The surface this nanobody covers is built from several helices and adjoining loops of a TetR family transcriptional regulator from Pseudovibrio, and it mixes nonpolar patches with acidic side chains.

Target sequence: MSIAEILTAKGRAADLLSAARDAFLSQGYKKTSVSEIADASGISMAHIYNFYPSKIDLACAVVAAEVVKLVARLETATDPNASASARLSKFLLMEFEETYRLLELNQGLADCLQVLERKRPEDFEELFRLVRQPMHTILHSGNLAEEFDLREVSQVARNIHAATMKFRFPQLHSQEPYDIQRKECIGVIKLVLKGVERR

Starting nanobody: QVQLQESGGGLVQAGGSLRLSCAASGNTFIINLMGWYRQAPGKEREFVAGIQGGRTNYADSVKGRFTISRDNAKNTVYLQMNSLKPEDTAVYYCAARLRIIFLYYWGQGTQVTVSS

Here is the predicted structure of the unmutated complex.
Amino acid sequence: MSIAEILTAKGRAADLLSAARDAFLSQGYKKTSVSEIADASGISMAHIYNFYPSKIDLACAVVAAEVVKLVARLETATDPNASASARLSKFLLMEFEETYRLLELNQGLADCLQVLERKRPEDFEELFRLVRQPMHTILHSGNLAEEFDLREVSQVARNIHAATMKFRFPQLHSQEPYDIQRKECIGVIKLVLKGVERR
Amino acid sequence: QVQLQESGGGLVQAGGSLRLSCAASGNTFIINLMGWYRQAPGKEREFVAGIQGGRTNYADSVKGRFTISRDNAKNTVYLQMNSLKPEDTAVYYCAARLRIIFLYYWGQGTQVTVSS
């Protein structure tokens, strides 16, 4: 396969993911068909299956692309010159706000996330591991700056992520209004900070 | 940047066994799933077996007869096919899925023919 053929195939995959994103994130997993994505993208069913061999694989790739973009936004939301505590607090609050906004703007995303969690739990877990990576960096830097004194940074990151689960895609966990959930999120963040800050 | 090479296909009588191999080369550390799909003439490619993080998954039609395994040091996946039936006749494709972007790479395929 020539370089030109490889680049063309990657361009077609990007067109495919764009069409799939528009369909899955507006209608949800169940109401979306691969044939309608084929029509919208101009890519045949056979070609789609060369990139993603099933509907669930295609939906997984769409969600993964959204998670990669989310991680990039979370990384840019924190001030690298701020303390590790301030960066951790901002990261956790922004994770709440960004994931809340994603579900508000993309009415089909909740269905996609729920189907992925049930049908592809290992992929779902790997995506959340990606979201934890900036927090791992913040915790490690806090140890280096002696703001924290943490022995198992990766485990602490997992524990914090577990403790704040309610505030990640929060509409999946509660129907309370945004302002009520935000106040609770801030309260939980304060508890987390007391748990990691050096005395 | 990932290359997949299958081997081990062939002709076998019903009830027999075959072992397929697939070696991955190139930038293999970015692979998070390897598996096997098959395609009979006039039909769509269908999932057969996959392995991800040591966990295995099988299509209902092959459970109990086929076994997938992986040698992580060699980046090689194997499909042991026992109790073969004529309906197992197909081109078998090795698949590798990239970490994070979940894009699939495919081998060239190897023919398995099961005669009655």
């Amino acid at each position: 396969m020539s370089i030109a053929e490889i680049l063309t195939a990657k361009g077609r995959a990007a067109d495919l993911l764009s069409a799939a994103r528009d369909a899955f994130l507006s209608q949800g997993y169940k109401k979306t068909s691969v044939s309608e994505i084929a029509d919208a993208s101009g890519i045949s069913m056979a070609h789609i299956y060369n990139f993603y061999p099933s509907k669930i694989d295609l939906a997984c790739a769409v969600v993964a692309a959204e998670v990669v973009k989310l991680v990039a936004r979370l990384e840019t939301a924190t001030d690298p010159n701020a303390s590790a505590s301030a960066r951790l607090s901002k990261f956790l609050l922004m994770e709440f706000e960004e994931t809340y906004r994603l579900l508000e703007l993309n009415q089909g995303l909740a269905d996609c996330l729920q189907v992925l969690e049930r049908k592809r739990p290992e992929d779902f877990e790997e995506l959340f591991r990606l979201v934890r990576q900036p927090m791992h960096t913040i915790l490690h830097s806090g140890n280096l700056a002696e703001e924290f004194d943490l022995r198992e940074v990766s485990q602490v990151a997992r524990n914090i992520h577990a403790a704040t689960m309610k505030f990640r895609f929060p509409q999946l966990h509660s129907q309370e209004p945004y302002d009520i959930q935000r106040k609770e999120c801030i309260g939980v963040i304060k508890l987390v900070l007391k748990g990691v800050e050096r005395r | 940047q990932v290359q997949l090479q299958e081997s081990g296909g062939g002709l076998v009588q019903a009830g027999g066994s075959l072992r397929l191999s697939c070696a991955a080369s190139g930038n293999t550390f970015i692979i998070n799933l390897m598996g096997w799909y098959r395609q009979a003439p006039g039909k769509e490619r269908e999932f057969v077996a996959g392995i991800q993080g040591g966990r295995t998954n099988y299509a209902d039609s092959v459970k109990g007869r086929f076994t997938i395994s992986r040698d992580n040091a060699k980046n090689t996946v194997y499909l042991q096919m026992n109790s073969l039936k004529p309906e197992d006749t197909a081109v078998y494709y090795c698949a590798a899925r990239l970490r994070i972007i979940f894009l699939y790479y495919w081998g060239q395929g190897t023919q398995v023919t099961v005669s009655s």

Every structure here is computed rather than measured, and every outcome rests on a model's assessment of the interface. Each design adds mutations to the template, the best nanobody so far, and is compared with it.

What do Arg55→Asn and Phe102→Ser do to the starting nanobody? Arg55 in CDR2 forms a salt bridge with target Glu122, while Phe102 in CDR3 rests against target Cys60, Ala61, Ala64 and Asp123.

Prediction: Computed binding goes down sharply, and the model cannot place the nanobody reliably. Losing the charge pair, the ring's nonpolar contact or both could be responsible.

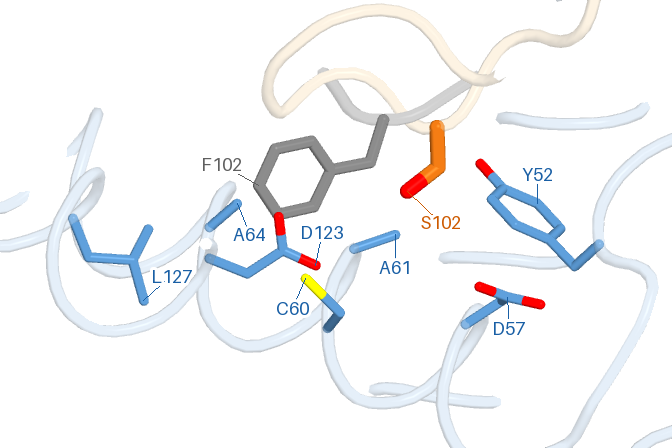
Phe102→Ser, with the old side chain gray, the new one orange, and target residues including Cys60, Ala61 and Ala64 blue. In every panel, a dashed line is a polar contact in that particular model; the description keeps to bonds found in a majority of the models.

What if Arg55→Asn comes with Tyr104→Ser? Arg55 pairs with target Glu122. Tyr104 in CDR3 lies against target Pro53 and Asp57, hydrogen-bonds to that aspartate, and shares a backbone hydrogen bond with target Phe51.

Prediction: This design is predicted to bind far worse, with no dependable pose. Serine keeps a hydroxyl but probably lacks the reach of tyrosine, though the lost arginine may also matter.

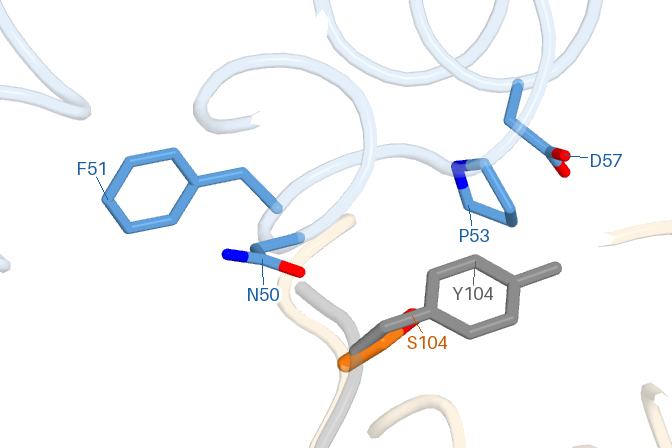
Tyr104→Ser, laid onto the template's pose beside target Phe51, Pro53 and Asp57.

How do Ile101→Val and Phe102→Tyr fare? Ile101 in CDR3 only grazes target Tyr52 and Ala61, and Phe102 covers target Cys60, Ala61, Ala64 and Asp123.

Prediction: Computed binding goes up, and this design becomes the template. Val101 makes the same light contacts, while Tyr102 keeps the ring's packing and adds a hydrogen bond to target Glu126. A hydroxyl reaching from a nonpolar patch to a nearby acid is a plausible benefit, but this design does not separate the mutations.

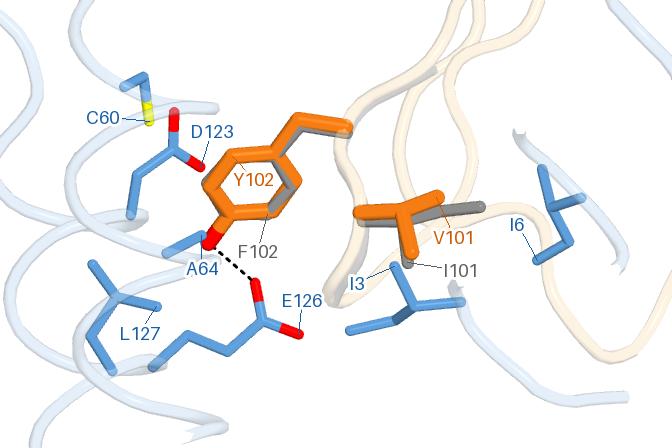
Phe102→Tyr and Ile101→Val, with target Ile3, Ile6, Cys60, Ala64 and Glu126.

What follows from Asn32→Val with Ile100→Tyr? Asn32 in CDR1 hydrogen-bonds to target Glu126, and Ile100 in CDR3 leans on target Leu130.

Prediction: The nanobody is predicted to bind much worse, and its position becomes uncertain. Valine's side chain cannot hydrogen-bond, and tyrosine may be too bulky beside the target's leucine.

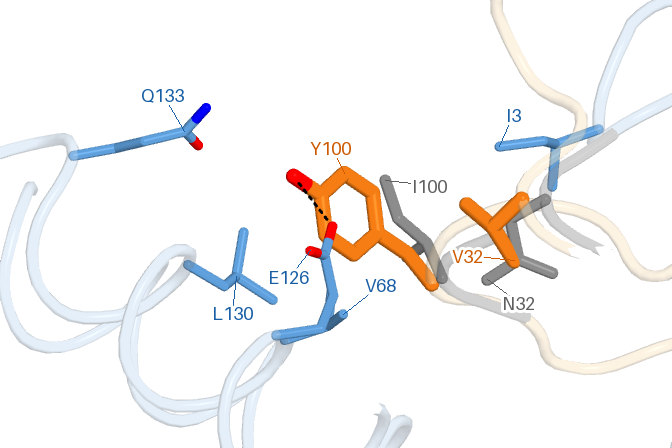
Ile100→Tyr and Asn32→Val, with target Val68, Glu126 and Leu130.

What about Asn32→Asp with Tyr102→Phe? Both old residues hydrogen-bond to target Glu126, and Tyr102 also sits on target Cys60, Ala61, Ala64 and Asp123.

Prediction: Computed binding is essentially unchanged, so the template stays. Phe102 retains the packing, Asp32 lies near the like charge of target Asp123, and neither bonds to target Glu126. Those hydrogen bonds therefore seem dispensable here, unless the mutations offset each other.

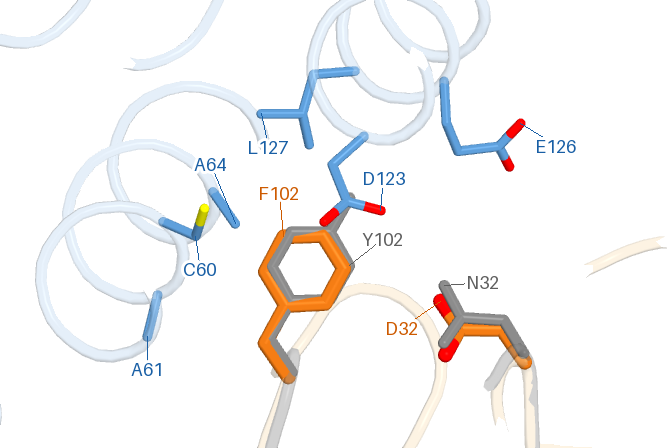
Tyr102→Phe and Asn32→Asp, with target Cys60, Ala64, Asp123 and Glu126.

How does the interface respond to Gln52→Arg and Arg97→Tyr? Gln52 in CDR2 hydrogen-bonds to target Asp123. Arg97 in CDR3 forms a salt bridge with the same aspartate, close to the positive charge of target Arg120.

Prediction: Computed binding goes down steeply, and no convincing complex emerges. An arginine at binder position 52 may be unable to stand in for the one at 97, or either new side chain may fit poorly.

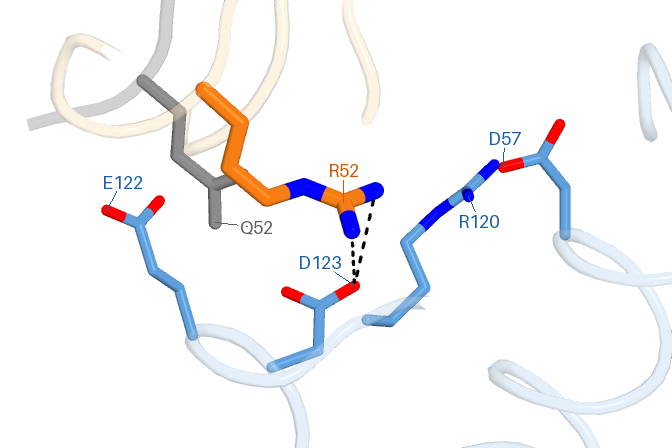
Gln52→Arg near target Arg120, Glu122 and Asp123.

What happens with Tyr104→Ile and Tyr105→Glu? Tyr104 engages target Phe51, Pro53 and Asp57, whereas its CDR3 neighbour has no consistent partner on the target.

Prediction: This pair is predicted to bind far worse, leaving no trustworthy pose. Isoleucine offers neither a flat ring nor a hydroxyl for target Asp57, and glutamate may be unwelcome near an acidic surface.

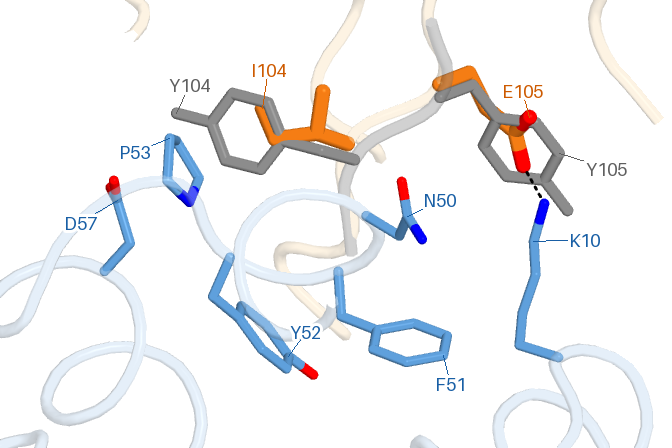
Tyr104→Ile and Tyr105→Glu, with target Lys10, Phe51, Pro53 and Asp57.

And Asn32→Asp together with Tyr104→Ser? Asn32 bonds to target Glu126, while Tyr104 lies on target Pro53 and bonds to target Asp57 and the Phe51 backbone.

Prediction: Computed binding goes down a long way, and the nanobody has no reliable placement. Since Asp32 is tolerated in an earlier design, the loss of Tyr104 is the likelier cause.

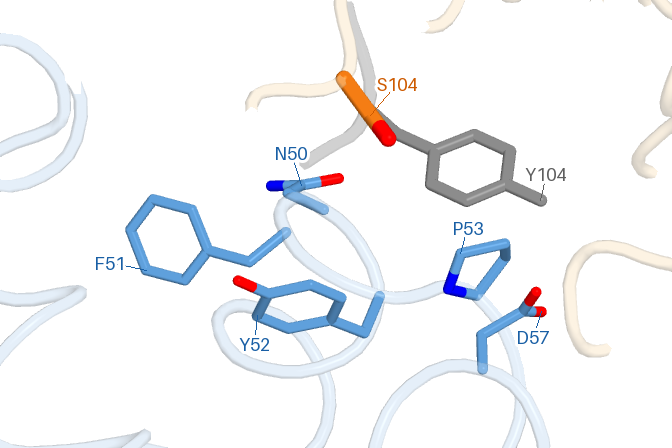
Tyr104→Ser, superimposed on the template's pose near target Phe51, Pro53 and Asp57.

Where do Tyr104→Ala and Tyr105→Arg lead? Tyr104 holds target Phe51 through its backbone and target Pro53 and Asp57 through its side chain; Tyr105 has no lasting contact.

Prediction: The design is predicted to bind much worse. Ala104 keeps the backbone bond and touches target Pro53 but loses Asp57, and Arg105 finds no steady partner. Binder Arg97 and Arg99 gain salt bridges to target Asp57 and Glu126 respectively, and binder Gln52 meets target Glu122, while binder Asn32 and Tyr102 lose their bonds to target Glu126. The new contacts apparently cannot make up for what is removed.

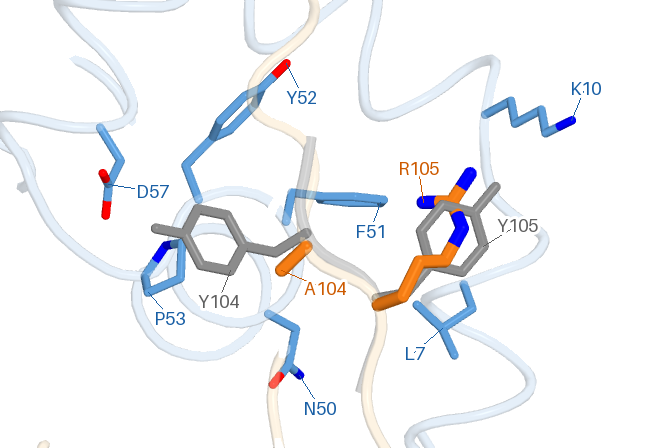
Tyr104→Ala and Tyr105→Arg, with target Lys10, Phe51, Pro53 and Asp57.

What is the effect of Tyr102→Lys with Leu103→Met? Tyr102 spans target Cys60, Ala61, Ala64 and Asp123 and bonds to target Glu126. Leu103 in CDR3 nestles against target Phe51 and Tyr52.

Prediction: Computed binding goes down greatly. Lys102 still touches the nonpolar patch and forms salt bridges with target Asp123 and Glu126. Met103 keeps target Phe51 but loses Tyr52, which gains a hydrogen bond from the backbone of binder Val101. Flexible chains may fill these sites less snugly, and stripping water from lysine may cost more than its bridges return.

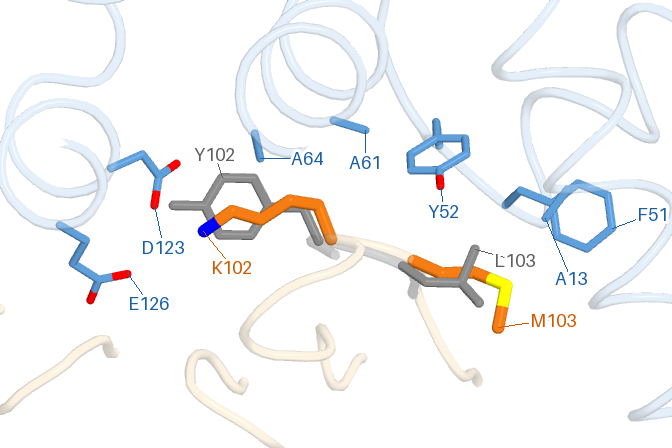
Tyr102→Lys and Leu103→Met, with target Phe51, Tyr52, Asp123 and Glu126.

How do Arg55→Lys and Tyr102→Ile compare with the template? Arg55 lies along target Glu122 in a salt bridge, and Tyr102 reaches from the patch around target Ala61 to target Glu126.

Prediction: The nanobody is predicted to bind far worse, and the model settles on no clear pose. Positive charge and nonpolar character are preserved, which suggests that shape matters at one or both positions.

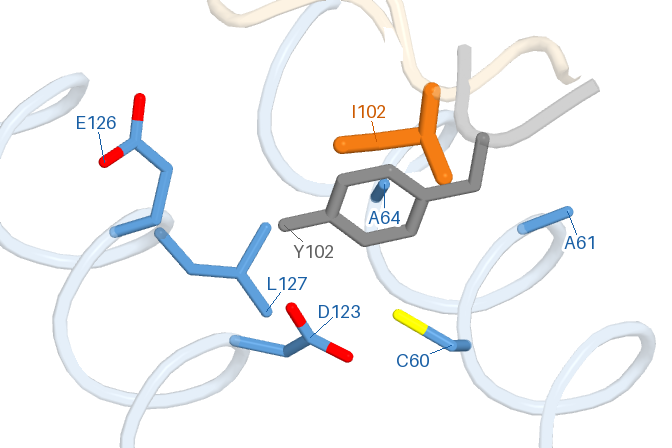
Tyr102→Ile among target Cys60, Ala61, Ala64 and Leu127.

What comes of Val101→Asn and Tyr102→Asn? Val101 brushes target Tyr52 and Ala61, while Tyr102 contacts target Cys60, Ala61, Ala64, Asp123 and Glu126.

Prediction: Computed binding goes down heavily, and the nanobody shifts. Asn101 makes a backbone hydrogen bond to target Tyr52, but Asn102 touches only target Ala61. Binder Asn32 and Ile100 let go of target Glu126 and Leu130. A small polar residue probably cannot seat the loop as the ring does.

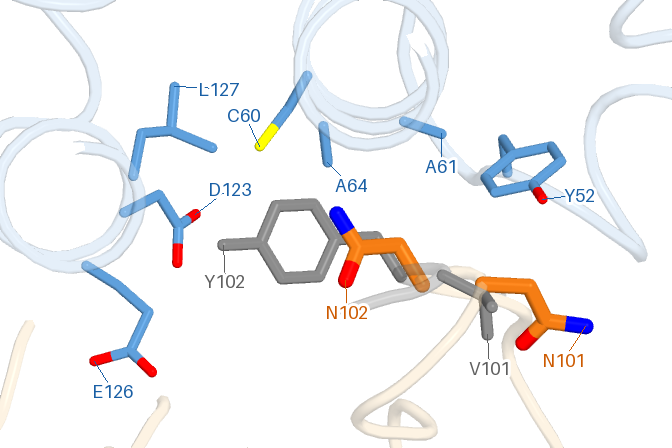
Tyr102→Asn and Val101→Asn, with target Tyr52, Ala61, Ala64 and Glu126.

What if Arg55→Leu accompanies Tyr104→Gln? The arginine pairs with target Glu122, and the tyrosine meets target Phe51, Pro53 and Asp57.

Prediction: This combination is predicted to bind much worse, with a pose too uncertain to interpret. Leucine cannot form a salt bridge, and glutamine lacks a ring to lay against the proline; either could explain the result.

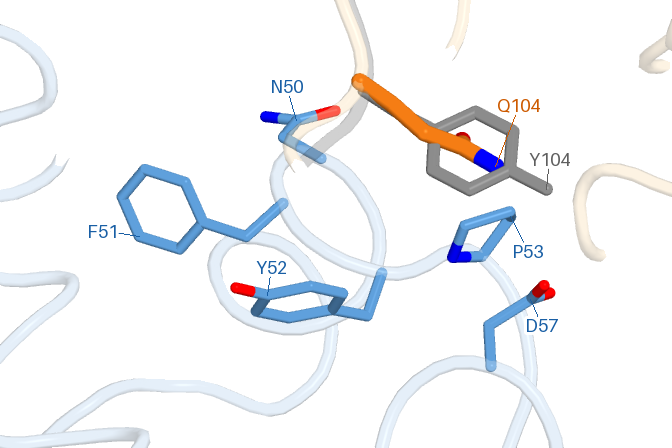
Tyr104→Gln, placed on the template's pose beside target Phe51, Pro53 and Asp57.

What do Phe29→Ser and Leu103→Ile bring? Phe29 in CDR1 has no regular contact with the target, and Leu103 touches target Phe51 and Tyr52.

Prediction: The design is predicted to bind better, and both mutations enter the template. Ile103 keeps both aromatic partners and also reaches target Lys10, as binder Tyr105 now does. The backbone of binder Val101 gains a hydrogen bond to target Tyr52. Isoleucine's branching may suit this site, although Ser29, still without a steady contact, could contribute indirectly.

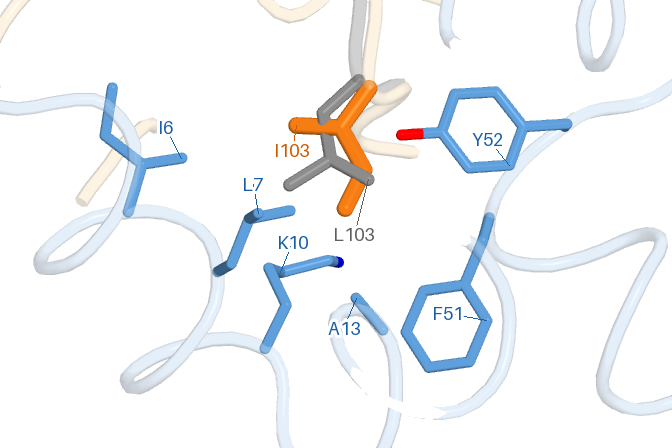
Leu103→Ile beside target Lys10, Phe51 and Tyr52.

How do Asn32→Asp and Leu33→Lys behave together in CDR1? Asn32 hydrogen-bonds to target Glu126, and Leu33 makes no persistent contact.

Prediction: Computed binding goes up, and the pair is carried forward. Asp32 sits near target Asp123 and Lys33 near target Arg120, both like-charge pairings, while binder Val101 and Tyr102 lose their hydrogen bonds to target Tyr52 and Glu126. The contacts do not explain the gain.

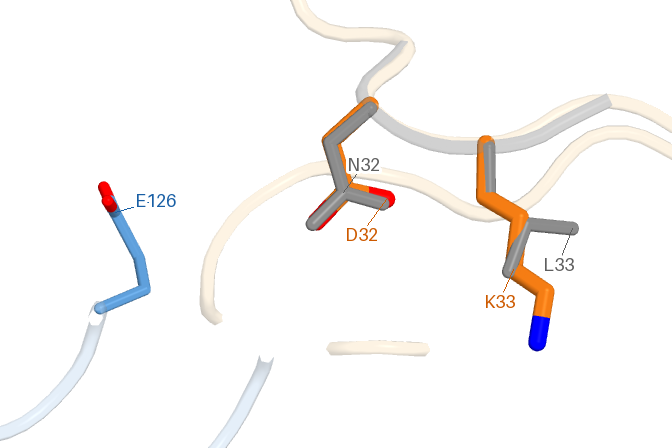
Asn32→Asp and Leu33→Lys, with target Glu126.

What results from Tyr102→Phe and Tyr104→Asp? Tyr102 now rests on target Cys60, Ala61, Ala64, Asp123 and Leu127, and Tyr104 still engages target Phe51, Pro53 and Asp57.

Prediction: Computed binding goes down sharply, and no credible pose remains. Phenylalanine is tolerated at binder position 102 earlier, so suspicion falls on Asp104, which removes a ring and would put negative charge near target Asp57.

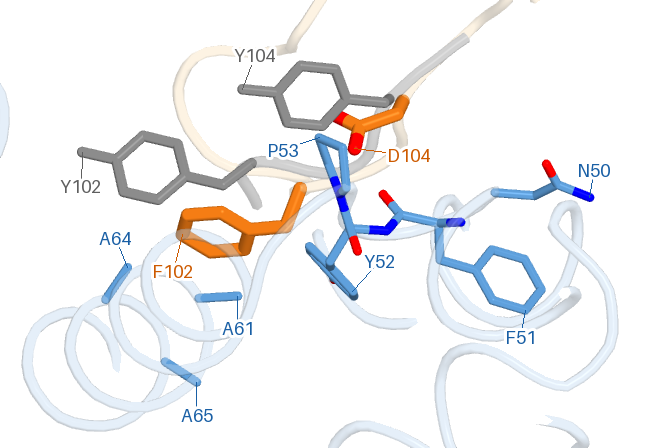
Tyr102→Phe and Tyr104→Asp, overlaid on the template's pose with target Phe51, Pro53, Ala61 and Ala64.

What changes with Gln52→Arg and Arg99→Lys? Gln52 hydrogen-bonds to target Asp123, and Arg99 in CDR3 forms a salt bridge with target Glu126.

Prediction: The nanobody is predicted to bind worse, so the template stands. Arg52 gains a salt bridge to target Asp123, but Lys99 has no stable partner. Binder Leu98, Ile100 and Val101 also lose contact with target Ile6, Leu130 and Leu7 respectively, suggesting that one or both mutations loosen this stretch of CDR3.

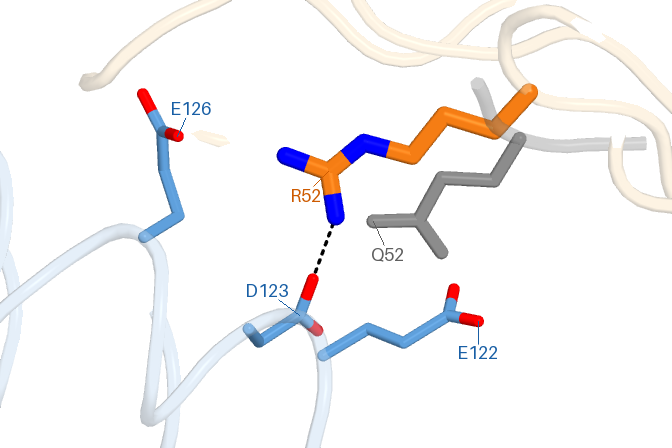
Gln52→Arg near target Glu122, Asp123 and Glu126.

Which design is best overall? It carries Phe29→Ser, Asn32→Asp, Leu33→Lys, Ile101→Val, Phe102→Tyr and Leu103→Ile. It is predicted to bind far better than the starting nanobody, with a confidently modelled interface.

Final nanobody: QVQLQESGGGLVQAGGSLRLSCAASGNTSIIDKMGWYRQAPGKEREFVAGIQGGRTNYADSVKGRFTISRDNAKNTVYLQMNSLKPEDTAVYYCAARLRIVYIYYWGQGTQVTVSS

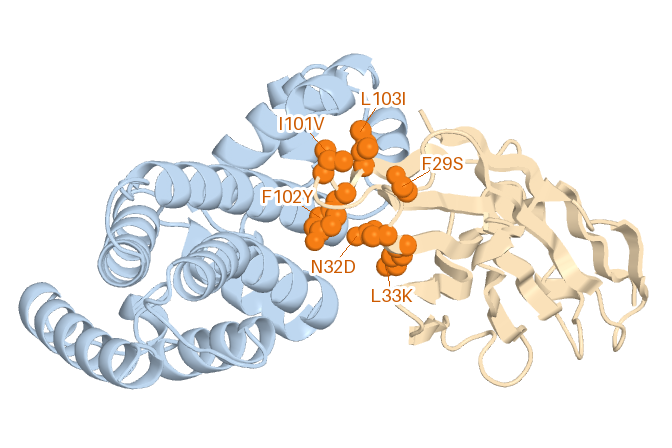
The final complex, with the target pale blue, the binder pale orange, and side chains that differ from the start as orange spheres.

What does this target want from a binder? The predictions favor two aromatic anchors in CDR3. One is Tyr104, lying on target Pro53 and hydrogen-bonding to target Asp57. The other is tyrosine or phenylalanine at 102, covering target Cys60, Ala61 and Ala64. Around them, the best design places branched nonpolar residues: Ile100 on target Leu130, Val101 on target Ile3, Ile6 and Leu7, and Ile103 on target Lys10, Phe51 and Tyr52. Framework Tyr37 and Trp106, never varied, also touch target Pro53.

Along the acidic helix, the predictions favor keeping binder Arg55 for target Glu122, binder Gln52 and Arg97 for target Asp123, and binder Arg99 for target Glu126. They disfavor non-aromatic residues at 102 or 104, even where new salt bridges appear, and designs that trade Arg55 or Arg99 for lysine. Because the mutations come in pairs, each single-position preference remains an inference.